# Designing a minibinder against HypB

Target, the bacterial hydrogenase nickel incorporation protein HypB: MKVVMAQKILQANEEIAEQNRKLLDRILTVNLISSPGAGKTTLLERTIASLKKDLAIGVIEGDISTTLDAERIAGQGVEVVQINTEGACHLDASLISKALQELDLSSLDLIFIENVGNLVCPAEFDLGEDYKVALLSVTEGSDKPAKYPLVFHEARAMVITKGDLLPYTDFDLKAVEEEIKAANPAAKFFVTSAKTGEGLEAWCLWLKEAMQRKRGLSAIG

Starting binder, 89 residues: GKFTEEEVEKQRQKIKKKLEENGVSYELFRSFLERFFNELLSVFPEDVKNIEYVVKPEKDPETGEPVVYVIIKFRFEGVELTMISRVVV

Co-folded model of the target and the binder:
């Protein structure tokens, strides 16, 4: 019974996700998934600061844990919709659909979804986004991708955060990269530090190129 | 500009009344609303302006169940910000 009910919920979600996907035809939409404390908000802040010079950016925030996150994102001068999940460990396509109604989609090039800080639930839900991107901080340990394979092996890109700490830990970066590439050879792999700025240029360039590729296909019309 | 404790309470009564007009208890949205009041409005009282509350009873397109959306729209340091919560009723 529980398995049948879960399948029905995911099927209904997929129908709304497809509706969202049609609305987002010309907008690169990236779903950021991580555990709490992985540096998702900090990466997002640095990414927006770099990209907003060239791209109009919207942000959908899932379950902001403090007003500090709201201030940091609002201070970037981008459109922001915050969703309170009321205790849910994930966003669903209906919540995203509602948030999209509050954004000026005609003006946007790129939307980030900052998902709830959870490595399990968010991986199960299609929101209509182009890519799921998994974040893992050096401080969380090299064992997380094997423990949470749905999110880390299925993500289009993986971003290692707090890369400046690598020399001070036993985090096995090479083993993690080999594991991810073995599971998904097309996955992109980035090592970043918001503290030093290392790796951010490559990450931002990949996003710009992804947006351009999406619009190149849509521009045929 | 500033939101004193009394003025924050007036804001609570505004949304509470709007919820009651739609047959919805404030308690269903307590966590969401108190986060807005205590973690944003009270902390940044000079930075939050033009607060609008929207209450939308609807049917969930996925489940068909009655749901209520509460939407808070406001300006924060020159930027438009929207906060959304959904509860099944």
């Amino acid at each position: 019974m529980k398995v049948v009910m879960a399948q029905k919920i995911l099927q209904a979600n997929e129908e709304i996700a497809e509706q969202n996907r049609k609305l987002l035809d010309r907008i690169l939409t990236v779903n950021l998934i991580s555990s709490p404390g992985a540096g998702k908000t900090t990466l997002l802040e640095r990414t927006i600061a770099s990209l907003k010079k060239d791209l109009a950016i919207g942000v959908i925030e899932g379950d902001i844990s403090t007003t500090l996150d709201a201030e940091r994102i609002a201070g970037q001068g981008v459109e922001v919709v915050q969703i309170n999940t009321e205790g849910a460990c994930h966003l669903d396509a209906s919540l995203i659909s509602k948030a999209l109604q509050e954004l000026d989609l005609s003006s946007l090039d790129l939307i980030f979804i900052e998902n709830v800080g959870n490595l399990v639930c968010p991986a199960e839900f299609d929101l209509g986004e182009d890519y799921k991107v998994a974040l893992l901080s050096v401080t969380e340990g090299s064992d997380k991708p094997a423990k949470y394979p749905l999110v880390f092996h299925e993500a289009r890109a993986m971003v290692i955060t707090k890369g400046d700490l690598l020399p001070y830990t036993d985090f096995d970066l090479k083993a993690v990269e080999e594991e991810i590439k073995a599971a998904n050879p097309a996955a992109k792999f980035f090592v970043t530090s918001a503290k030093t700025g290392e790796g951010l240029e490559a990450w931002c360039l990949w996003l710009k190129e992804a947006m351009q590729r999406k619009r190149g296909l849509s521009a045929i019309g | 500009g500033k939101f004193t404790e009394e003025e924050v309470e007036k804001q609570r009564q505004k949304i509470k009344k709007k919820l009651e007009e739609n047959g919805v208890s404030y308690e269903l949205f307590r966590s969401f609303l108190e986060r807005f009041f205590n973690e944003l409005l009270s902390v940044f009282p000079e930075d939050v302006k033009n607060i609008e509350y929207v209450v939308k009873p609807e049917k969930d397109p996925e489940t068909g169940e009655p749901v209520v959306y509460v939407i808070i729209k406001f300006r924060f340091e020159g930027v438009e910000l929207t906060m959304i919560s959904r509860v099944v009723v």

The site centers on the target strand E79–I83, which pairs with the binder's third strand through backbone hydrogen bonds. Around it lie target helices bearing A12 and I16, T67 and E71, and K98 and E102. All structures and binding effects here are computed predictions, not experimental findings. Mutations always refer to the binder.

## Mutant 1

What does K73R+R86F do to the starting design?

It gives a predicted loss. Originally, binder K73 in strand 2 and R86 in strand 3 form salt bridges with target E102 and D92. Both bridges disappear and the binder docks differently, with R73 grazing target T67 and F86 against A74 and G75. Neither mutation can be blamed alone.

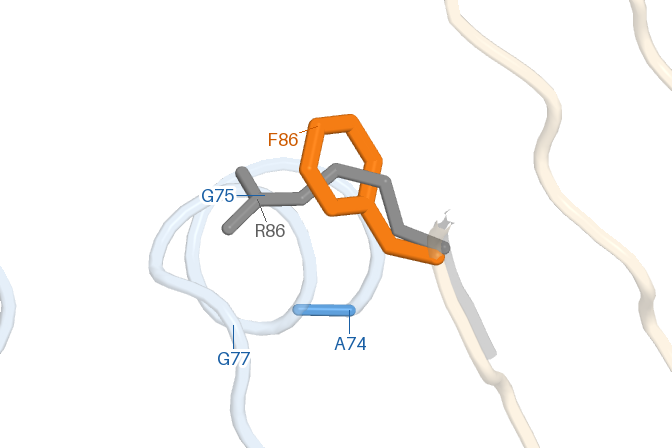
R86F near target A74, G75 and G77, with the old binder overlaid on the new pose (old side chain gray, new orange, target blue). The close-ups each come from a single predicted structure, whose polar contacts are dashed; the text follows the consensus of the predictions, so the two can differ.

## Mutant 2

How does F32M, in helix 2, compare with the starting design?

It is predicted to destabilize the complex greatly. Binder F32 rests against target N84, whereas the mutant has no reliable docking position. Flexible methionine may support the helix less well than a rigid ring, but this contact hardly explains so large an effect.

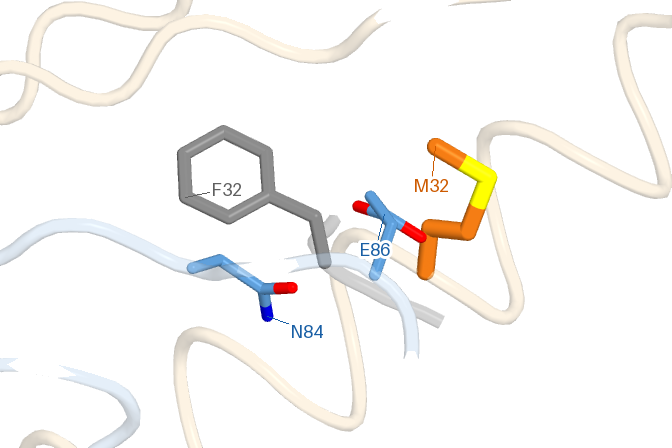
F32M overlaid on the earlier pose, beside target N84 and E86.

## Mutant 3

What follows from E62L+L81R?

A large predicted gain follows, making this the best design so far. Binder loop residue E62 lies against target A12, N13, I16 and S94, close to the like-charged D92. Leucine keeps these neighbors without the repulsion and suits the nonpolar A12 and I16. In strand 3, R81 trades leucine's contacts with target A74 and V80 for a salt bridge to E71. Either mutation could contribute, and both carry forward.

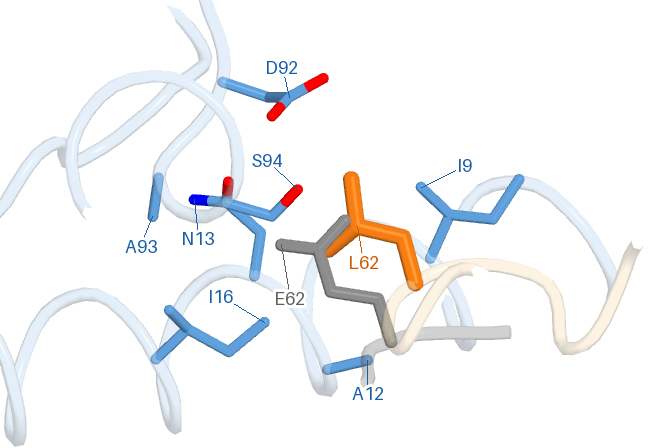
E62L among target I9, A12, N13, I16, D92 and S94.

## Mutant 4

What happens when the loop takes L62N?

The outcome is a predicted loss. Asparagine only brushes the patch that leucine covers, and a new hydrogen bond from binder E39 to the target T67 backbone does not compensate. Since asparagine is also uncharged, leucine's nonpolar bulk probably matters in itself.

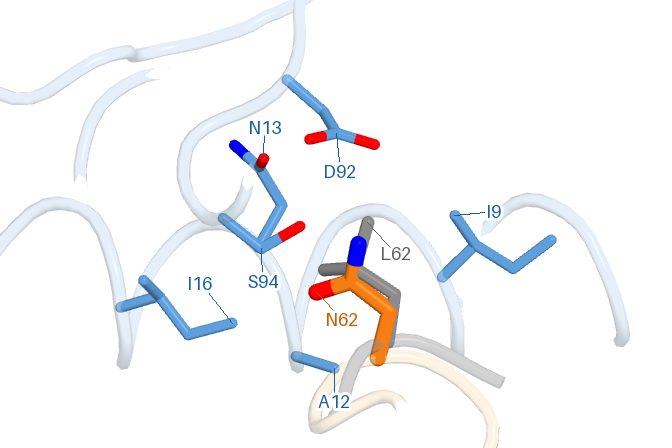
L62N beside target A12, N13, I16, D92 and S94.

## Mutant 5

How does F44N+I84W fare?

It brings a large predicted loss, and no dependable pose emerges. Binder F44, in a loop, has no stable target contact beforehand. Binder I84, however, nestles against target V81, K98 and A99 while its backbone bonds to Q82 and N84. Tryptophan may be too large there, though the two mutations are not separated.

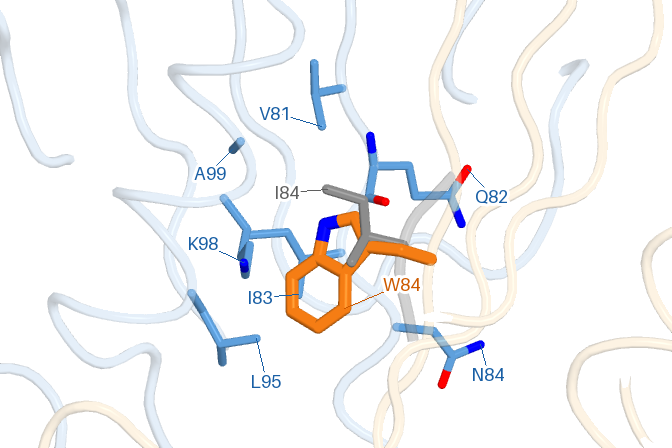
I84W overlaid on the earlier pose, near target V81, Q82, N84, K98 and A99.

## Mutant 6

What is the effect of I71V+F76L in strand 2?

Predicted binding is essentially unchanged, so neither is kept. Before and after, binder positions 71 and 76 only skim target E102 and E71, respectively, which may explain why smaller side chains suffice. Binder K56 also ceases to crowd the like-charged target K98, with no net benefit.

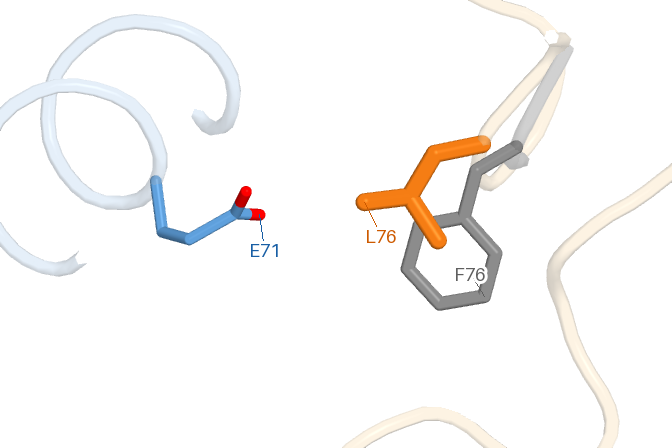
F76L beside target E71.

## Mutant 7

What does the charge reversal E80R do in strand 3?

It is predicted to stabilize the complex and joins the best design so far. Binder E80 scarcely reaches target V80, while arginine forms a salt bridge with target E79. With target D104 also nearby, either adding positive charge or removing negative charge could help.

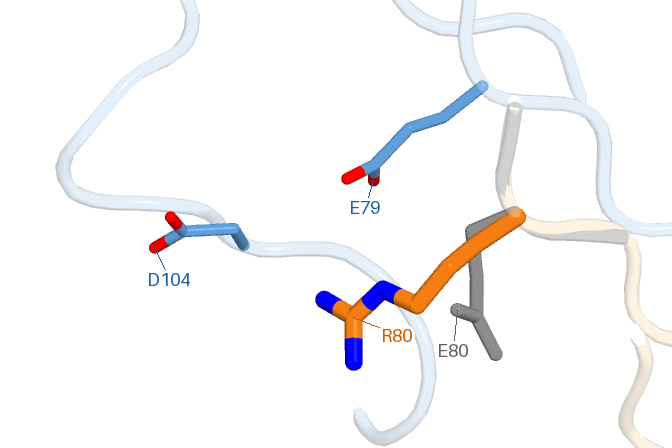
E80R near target E79 and D104.

## Mutant 8

How does T82A affect the paired strands?

It yields a predicted gain and is carried forward. Like threonine, alanine makes backbone hydrogen bonds to target V80 and Q82 and touches V81 and E102. Binder I71 now also meets target E102, and binder R80 meets D104. The smaller side chain plausibly lets its neighbors settle closer.

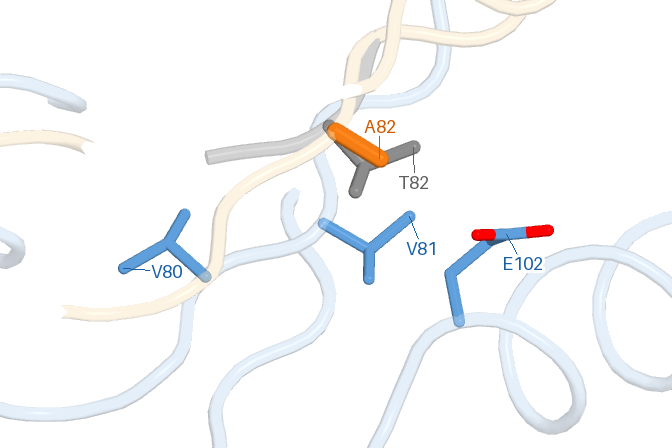
T82A against target V80, V81 and E102.

## Mutant 9

What comes of F32M+R80Y?

The pair is predicted to destabilize the complex relative to mutant 8. This time binder M32 retains the contact with target N84. Binder Y80 gives up arginine's contacts with target E79, L103 and D104 and hydrogen-bonds to E102. Methionine's earlier showing makes it a suspect, but the blame cannot be divided.

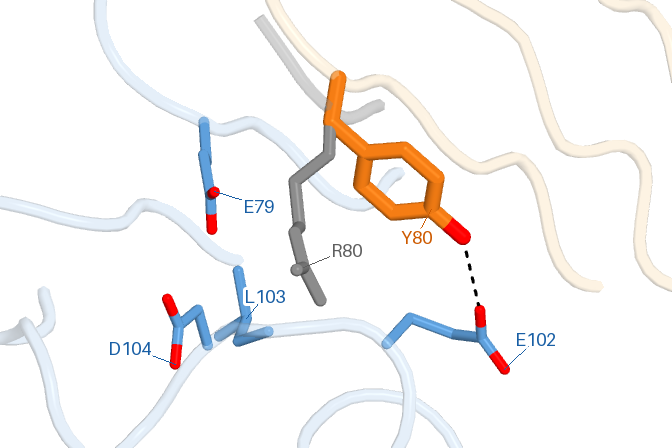
R80Y near target E79, E102, L103 and D104.

## Mutant 10

How does R35A in helix 2 perform?

The prediction is about level, and mutant 8 stays. Binder R35 leans on target T67, whereas alanine just grazes S65 and T67. New contacts, from binder R81 to target A70 and binder M83 to T67, may offset the difference.

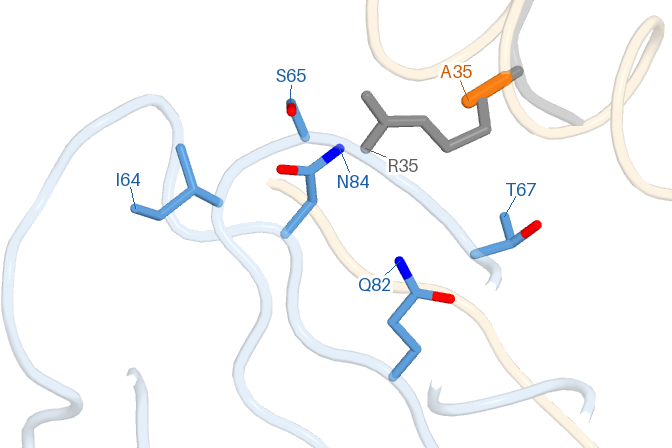
R35A near target I64, S65 and T67.

## Mutant 11

What does K73N change?

It is predicted to be neutral and is not retained. Asparagine loses lysine's salt bridge and close contact with target E102. Meanwhile, binder R35 hydrogen-bonds to the target S65 backbone and binder R81 reaches A70. The bridge therefore seems dispensable here.

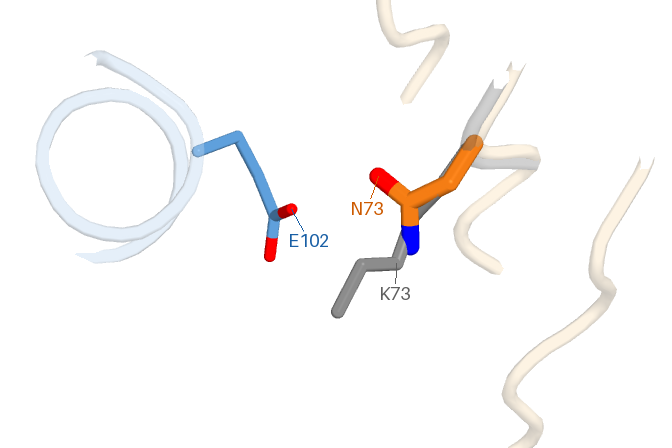
K73N beside target E102.

## Mutant 12

What results from F44N+A82R?

A predicted loss results. Binder position 44 loses a faint contact with target E71. Binder R82 preserves the strand pairing and adds a salt bridge to target E102, but binder K73 no longer lies snugly against that glutamate. Crowding at 82 would fit alanine's advantage over threonine, although F44N could also be responsible.

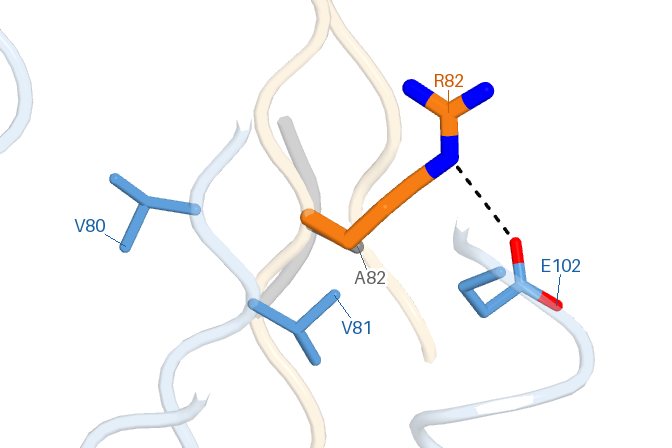
A82R against target V80, V81 and E102.

## Mutant 13

How does E58F+Y69D, in strands 1 and 2, compare?

Predicted binding barely moves, and both are set aside. Binder F58 loses glutamate's salt bridge to target K98, while D69 replaces tyrosine's contact with a bridge to the same lysine. Binder I71 also reaches K98, and binder R86 loses its bridge to target D92. Target K98 apparently accepts an acidic partner from either strand.

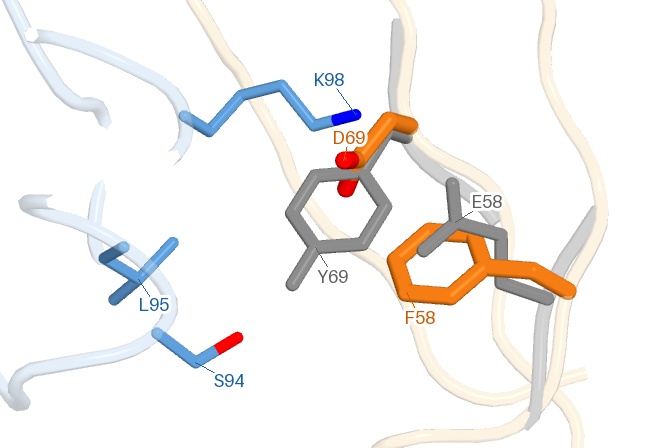
Y69D and E58F near target S94, L95 and K98.

## Mutant 14

What does R80P do to strand 3?

It makes no clear predicted difference and is not adopted. Proline only brushes target E79 and V80, giving up arginine's reach to L103 and D104. Binder R35 gains contact with target S65, including a backbone hydrogen bond, and binder R81 meets A70. These may compensate, or the benefit of E80R may come mostly from removing glutamate.

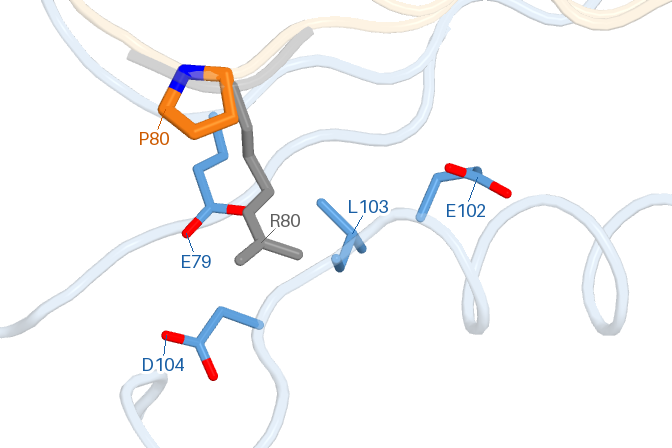
R80P near target E79, E102, L103 and D104.

## Mutant 15

What is the effect of R35N?

The modelled complex is about as stable as before, so R35 stays. Asparagine has only a glancing contact with target T67, which arginine rests against. As with alanine, this suggests that position 35 contributes little.

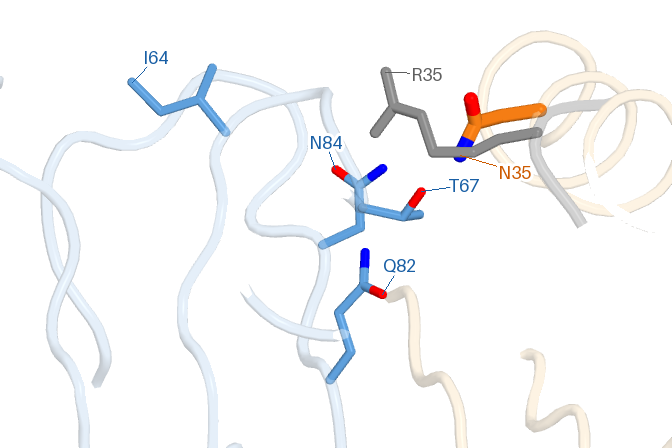
R35N near target I64, T67, Q82 and N84.

## What this target wants

The best design overall is mutant 8, carrying E62L+E80R+L81R+T82A, with a confidently modelled interface and a large predicted gain over the start.

Final sequence: GKFTEEEVEKQRQKIKKKLEENGVSYELFRSFLERFFNELLSVFPEDVKNIEYVVKPEKDPLTGEPVVYVIIKFRFEGVRRAMISRVVV

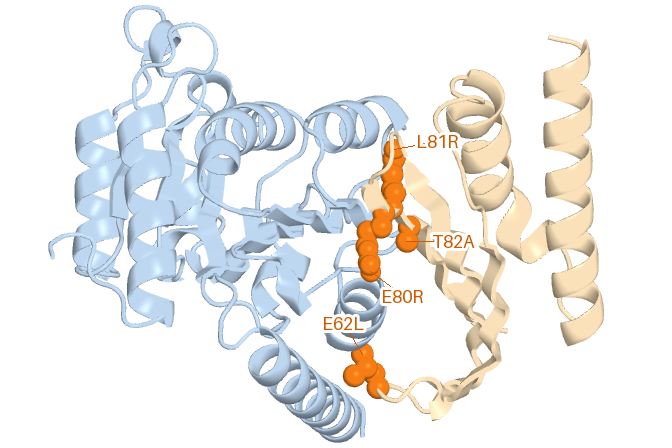
The final complex, with the target pale blue, the binder pale orange and the changed side chains as orange spheres.

The predictions favor an interface built on backbone pairing of binder positions 82 and 84 with target V80, Q82 and N84. They prefer small alanine at 82, and support keeping I84 against target V81, K98 and A99, and F32 against N84. Binder position 62 does best with nonpolar leucine near target A12 and D92.

At binder position 80, beside the target's acidic E79 and D104, arginine beats glutamate, though proline serves about as well. Binder R81 is never tested alone, and in the final model it lies against target A74 and V80 without its earlier salt bridge. Binder positions 35, 71, 73 and 76 tolerate the smaller residues tried.

The predictions disfavor methionine at 32, glutamate or asparagine at 62, and glutamate at 80. Bulky residues at 82 or 84, F44N, and K73R+R86F also warrant caution, although that evidence comes only from combined mutations.